# A minibinder against Dictyostelium stromal cell-derived factor 2-like protein

The surface this binder covers is made mostly from the two ends of the target chain: a strand near the C terminus, bearing several hydrophobic side chains, and an acidic loop near the N terminus. The target is stromal cell-derived factor 2-like protein from Dictyostelium discoideum, and the binder has 92 residues.

Target sequence: NESQYEDHPITKVTYGSMVKLAHVPTNFRLHSHKVSYGSSGGGSGQQSVTGFPENDDTNSLWVIKGPHGNRVLQGTVVKNGDIIRLVHSNTKKNLHSHLAVSPLTKQNEVSCFGENGEGDTGDNWIVETESGKEWMRGQVVRFKHADTKTYLQAIESAKYQNPIPGQIEISGGKSKNEDTKWRTEEGIYFDEK

Starting binder: LPSLPVSPRVTIIFKNGTLIAFNEETYVALEIRIKPEKVEKVRRKAVRLLEEYLAMEEASNEELREHHQRKIDLALENAEIPKVRLRKYKKQ

Predicted starting complex, target first:
Amino acid sequence: NESQYEDHPITKVTYGSMVKLAHVPTNFRLHSHKVSYGSSGGGSGQQSVTGFPENDDTNSLWVIKGPHGNRVLQGTVVKNGDIIRLVHSNTKKNLHSHLAVSPLTKQNEVSCFGENGEGDTGDNWIVETESGKEWMRGQVVRFKHADTKTYLQAIESAKYQNPIPGQIEISGGKSKNEDTKWRTEEGIYFDEK
Amino acid sequence: LPSLPVSPRVTIIFKNGTLIAFNEETYVALEIRIKPEKVEKVRRKAVRLLEEYLAMEEASNEELREHHQRKIDLALENAEIPKVRLRKYKKQ
Repeated sequence: NESQYEDHPITKVTYGSMVKLAHVPTNFRLHSHKVSYGSSGGGSGQQSVTGFPENDDTNSLWVIKGPHGNRVLQGTVVKNGDIIRLVHSNTKKNLHSHLAVSPLTKQNEVSCFGENGEGDTGDNWIVETESGKEWMRGQVVRFKHADTKTYLQAIESAKYQNPIPGQIEISGGKSKNEDTKWRTEEGIYFDEK
Repeated sequence: LPSLPVSPRVTIIFKNGTLIAFNEETYVALEIRIKPEKVEKVRRKAVRLLEEYLAMEEASNEELREHHQRKIDLALENAEIPKVRLRKYKKQ
């Protein structure tokens, strides 16, 4: 007697959902922590963002919010072209980029920014889905930084040593390629309203 | 706001008054009809119930299976969760 299977109970990514974001080529997850970049050498001194190799990690959870200064109702489906913030769940700071220089590849630094969640337009990321439509769970997605026009990326060879061995550099890169591909993983999803 | 899932590879989904604890590895889910304000109170228990149910499905003998079923029944009663549904989803 064959069991009836249904498609995954949720297929669309919505504002308010809290998700892990896996880097497609490496399966490392977008991660942040209370370790700051250095200020010398072009860095900002802001909270660092890295790729983390393990899936059992609460510092890899990001809440999807509307762009800086705008509220978007929870359960609204995220669409291609939407401007969003990705808010680090544990520290409440916003995924951010700017012209500060990343430590390893010397590209645009990607950090977490914002006192008590207060940030600026450097927190704004344009969602690019491959379909050109809604952001679907598990579907390849890219995040283009609104101010600098660089893409959120990880490069596997850009691995840190002490004090965070095994983590990889996250940066803003100018080229749209395989290293700019992300997908959602487990978390807490709210269905469209 | 929801706090974090307690088990890796389990996604919590809130859909039409139902909390779904979905195991991303097995594609088996435990579904509980609950009021929105109860989500935080129940979700960790939902994950544990799902784990117990999966263990029951893997049980090698009837004694072990009954052990898991008894734990499930007690947990449902203690949490005042009136009914749960176990569902299997299509793995893509």

All structures and effects here are computed rather than measured, with each outcome resting on an assessment of the predicted interface.

At the start, the binder's second strand pairs with the target's, I12 making backbone hydrogen bonds to target G187 and Y189, and F14 to target Y189 and D191. Binder I13, F22 and Y89 gather around target P9. Salt bridges join binder R9 to target E186 and binder E24 to target R137. Each variant is built on the best design so far, the baseline, and compared with it.

## The acidic loop and the binder's framework

On this prediction, Y89->K would make binding much weaker. The tyrosine, on the binder's fifth strand, lies against target D7 and P9, whereas the lysine variant cannot be placed reliably on the target. A positive charge looks reasonable beside an acidic loop, but it apparently cannot replace a ring resting on proline.

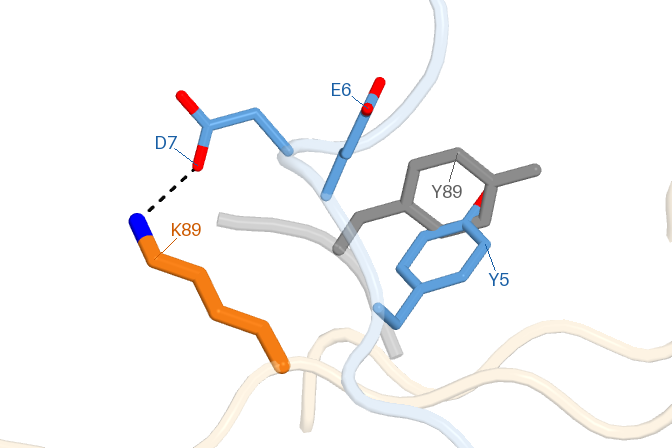
Y89->K near target Y5, E6 and D7, with the old binder laid onto the new pose, the old side chain gray, the new one orange and target residues blue. Each close-up shows one of several predicted models, with close polar atoms joined by dashes; only those that persist from model to model count as bonds in the text.

With K90->Y, the modelled complex forms about as readily as before. The lysine only grazes target D7, while the tyrosine makes a backbone hydrogen bond to it. The binder shifts, gaining a salt bridge from its R87 to target D7 but losing the packing of its T11 against target E186. The changes seem to cancel, and the swap is not kept.

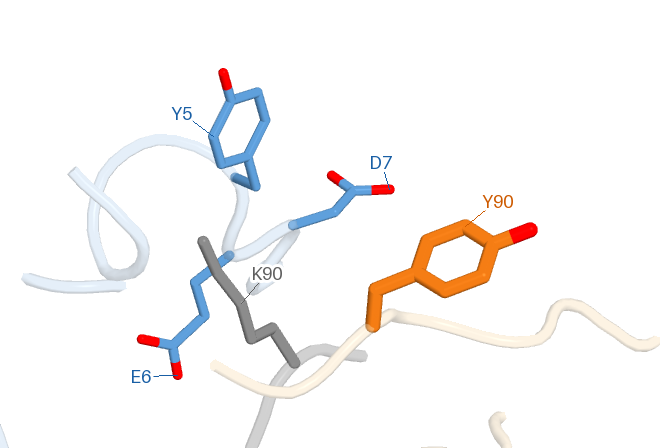
K90->Y beside target Y5, E6 and D7.

A46->L + I81->P is predicted to give a worse binder. Neither A46, in the first helix, nor I81, in a loop, has a steady contact with the target, and the variant finds no dependable pose. Extra bulk or proline's restricted backbone could disturb the binder's own fold, but the two effects cannot be separated.

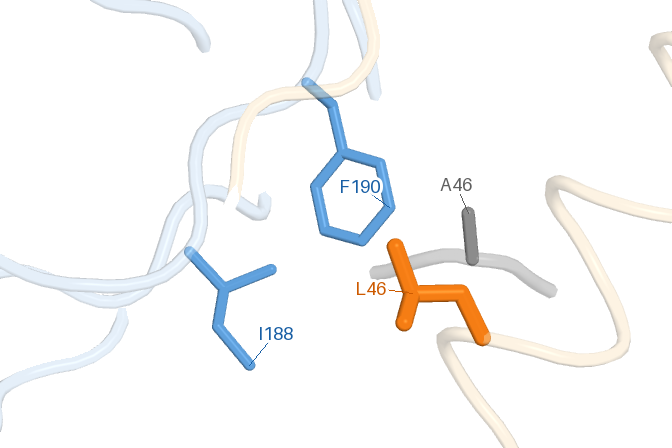
A46->L near target I188 and F190, with the old binder superposed on the new pose.

The model suggests that Y89->R leaves affinity far lower than before. Again, a ring resting against target D7 and P9 is removed and the binder's placement becomes uncertain. Arginine fares as lysine does despite its flat guanidinium group, suggesting that aromatic packing matters more here than complementary charge.

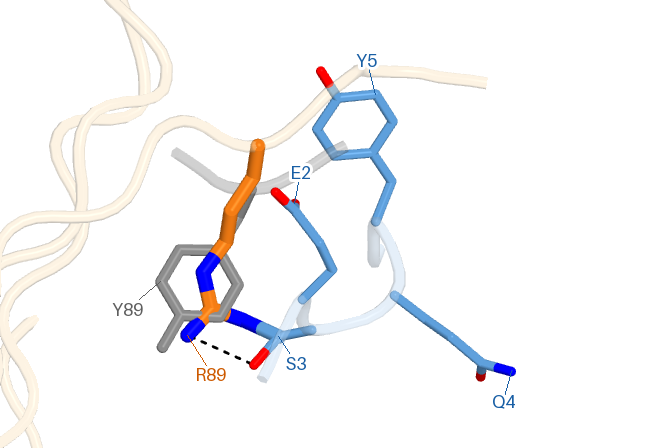
Y89->R with target E2, S3, Q4 and Y5, the old binder overlaid on the new pose.

## The paired strand and the binder's N terminus

According to the prediction, the K15->H + R87->N variant binds less well than the baseline, still the starting design. Binder K15 hydrogen-bonds to the backbone of target P9 and leans on D191, while binder R87 just brushes target E6. Afterwards no clear pose emerges. Removing positive charge near acidic residues may be the cost, though neither swap can be blamed alone.

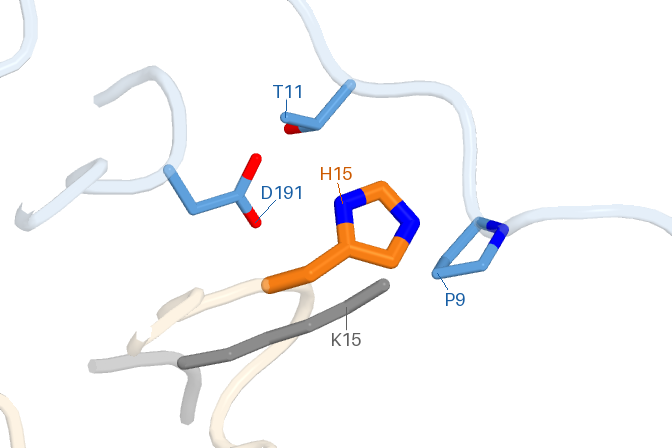
K15->H among target P9, T11 and D191.

In this binder, I13->L is expected to impair binding. Leucine keeps the isoleucine's contacts with target P9 and I10 and adds Y189 and D191. Next door, however, binder F14 loses its backbone hydrogen bonds to target Y189 and D191 and its packing against F190. Beta-branched isoleucine favors an extended backbone, so it may support the strand pairing better.

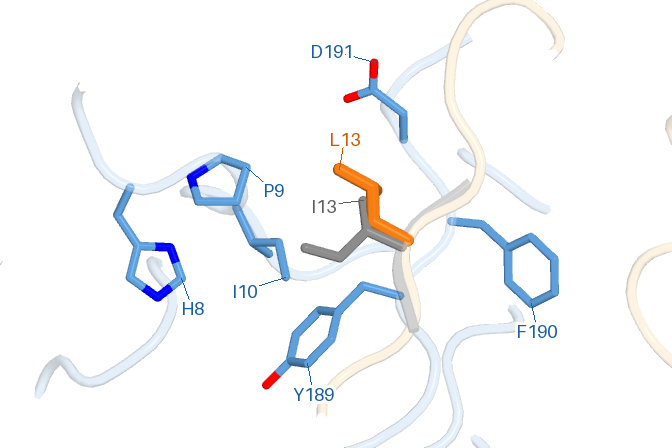
I13->L with target H8, P9, I10, Y189, F190 and D191.

As modelled, P5->N would weaken binding. The proline, in the first strand, has no lasting target contact, whereas asparagine hydrogen-bonds to target D56. The binder also moves, so that its I13 leaves target I10 and its K15 loses the bond to target P9. The new polar contacts apparently do not repay those losses.

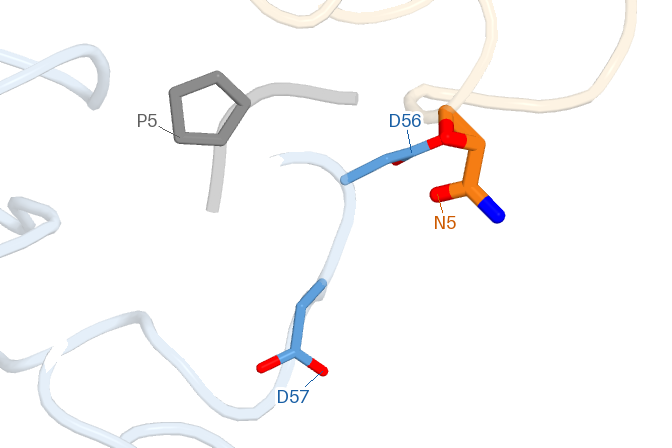
P5->N beside target D56 and D57, with the old binder laid onto the new pose.

## The second helix and the connecting loops

With K71->M + E80->D, the complex is predicted to form more readily, and both swaps enter the baseline. Position 71 is in the second helix and 80 is in a loop, and neither touches the target steadily before or after. Binder F14 gains packing against target I188, but the contacts do not show why, or which swap helps.

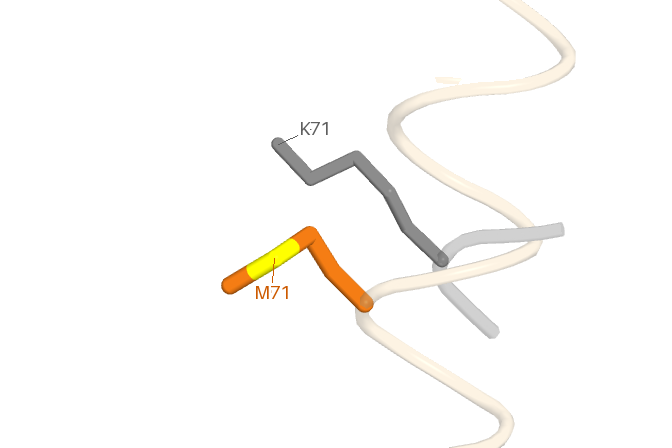
K71->M, with no target residue close enough to draw.

The prediction marks N16->G + M56->K as a far worse binder. Neither loop residue has a steady target contact in the baseline, yet the variant has no trustworthy pose. The contacts offer no explanation, although a glycine just past the paired strand could loosen the fold.

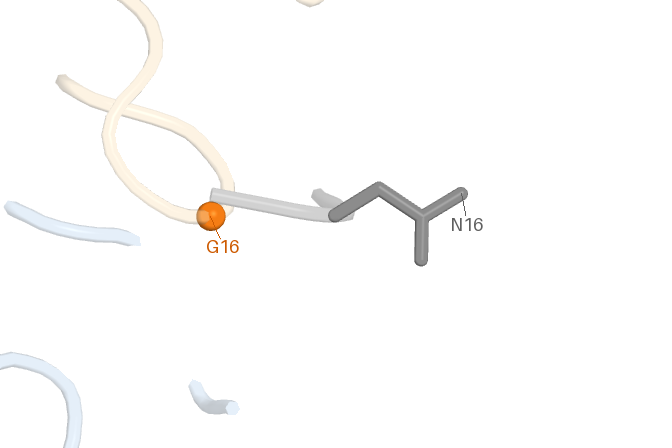
N16->G, with the old binder overlaid on the new pose and no target residue within drawing range.

The model suggests that H67->L leaves affinity much higher than before, and it is carried forward. The histidine, in the second helix, has no settled partner on the target, but leucine packs against target I188. An aliphatic side chain plausibly covers that isoleucine better than a polar imidazole can. The pose also adjusts: binder I13 trades target I10 for T11 and Y189, binder K15 bonds to the backbone of target I10, and binder F14 gives up I188. The gain may therefore reflect a broader reseating.

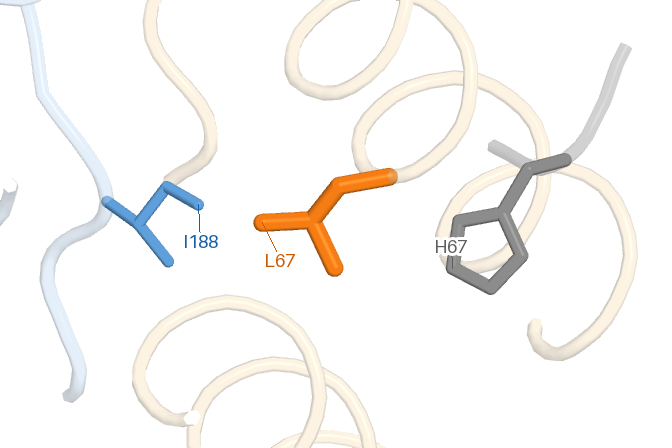
H67->L beside target I188, with the old binder superposed on the new pose.

## The aromatic residues around target P9

According to the prediction, M71->K + Y89->F binds far worse than the baseline. Binder M71 by now rests against target I188, a contact that lysine does not keep. Phenylalanine retains the tyrosine's packing along target E6 through P9, but the pose shifts and binder R9 loses its salt bridge to target E186. Losing methionine's cover of I188 is a plausible cause, though the missing tyrosine hydroxyl may also matter.

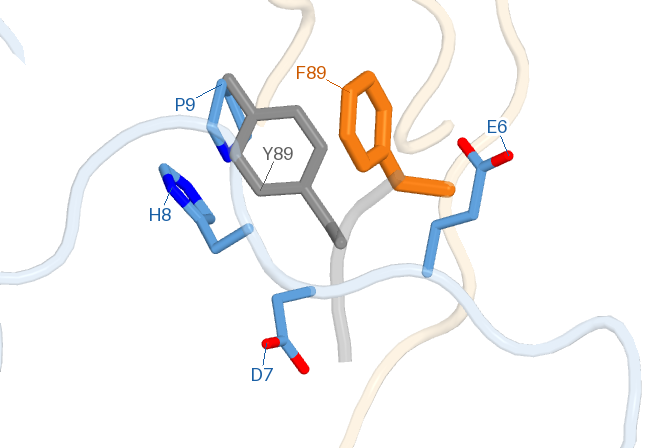
Y89->F along target E6, D7, H8 and P9, with the old binder laid onto the new pose.

Introduced into the third strand, F22->W has essentially no effect on predicted binding. Phenylalanine contacts target H8 and P9, while tryptophan contacts H8 and R137. Binder I13 likewise moves from target P9 to R137, and binder E24 loses its salt bridge to that arginine. The larger ring seems merely to redistribute contacts, and the baseline keeps phenylalanine.

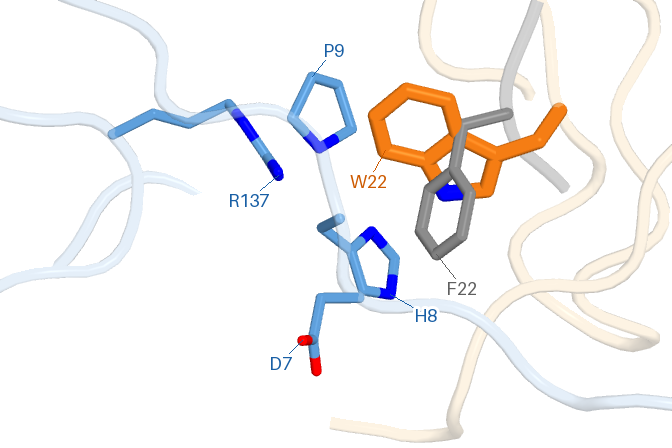
F22->W with target D7, H8, P9 and R137.

## The flanks of the strand pairing

On this prediction, V10->T would strengthen binding, and it joins the baseline. Both residues, early in the second strand, only skim target E186 and G187. Elsewhere, binder I13 gains target R137 and binder I20 gains target P9. Threonine keeps valine's branching while adding a hydroxyl, but its own contacts do not explain the benefit, which may be indirect.

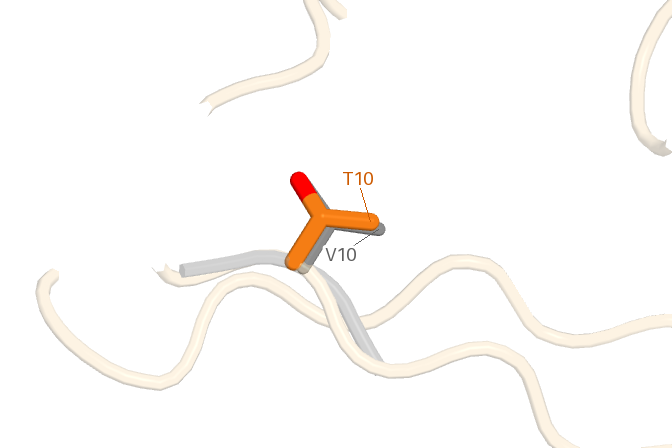
V10->T, with no target residue near enough to show.

With L64->Q, the modelled complex forms far less readily, so the leucine stays. It projects from the second helix onto target T58 and L61, and with glutamine the binder has no convincing placement. A polar amide is probably a poor substitute on this small nonpolar patch.

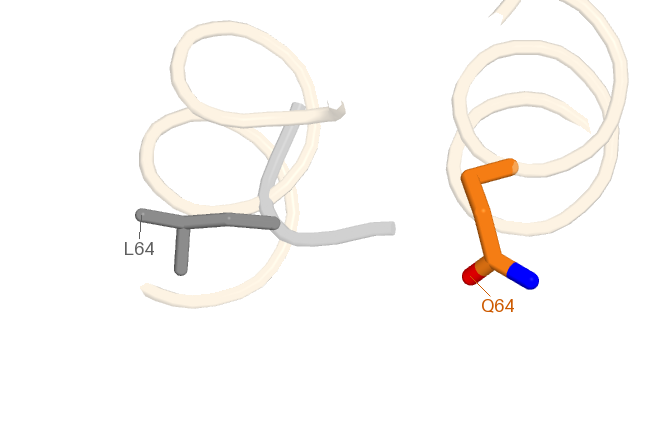
L64->Q, with the old binder overlaid on the new pose and no target residue close enough to appear.

## The whole interface

The best design carries V10->T + H67->L + K71->M + E80->D. It is predicted to bind far better than the start, with a confidently modelled interface.

Final binder: LPSLPVSPRTTIIFKNGTLIAFNEETYVALEIRIKPEKVEKVRRKAVRLLEEYLAMEEASNEELRELHQRMIDLALENADIPKVRLRKYKKQ

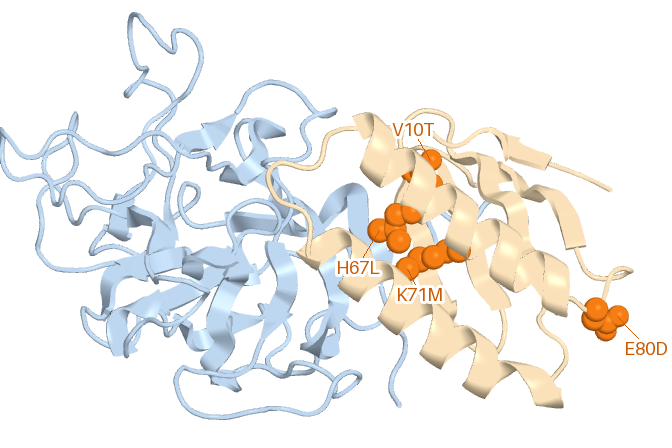
The final complex, with the target pale blue, the binder pale orange and side chains that differ from the start as orange spheres.

The predictions favor a binder that pairs its I12 and F14 backbone with target G187, Y189 and D191, with isoleucine preferred to leucine at position 13. They also favor nonpolar helix faces: binder L67 and M71 over target I188, binder L64 on target T58 and L61, and, in the final model, binder A46, V47 and L50 against target F190. Around target P9, they favor keeping tyrosine at binder position 89, while position 22 accepts phenylalanine or tryptophan. Salt bridges from binder R9, E24 and R87 to target E186, R137 and E6, respectively, accompany this packing.

They argue against a positive charge at binder position 89, polar replacements for the leucines at 64 and 67, and new contacts that come at the expense of strand pairing. Even positions with no steady target contact deserve care, since swaps there move predicted binding in both directions.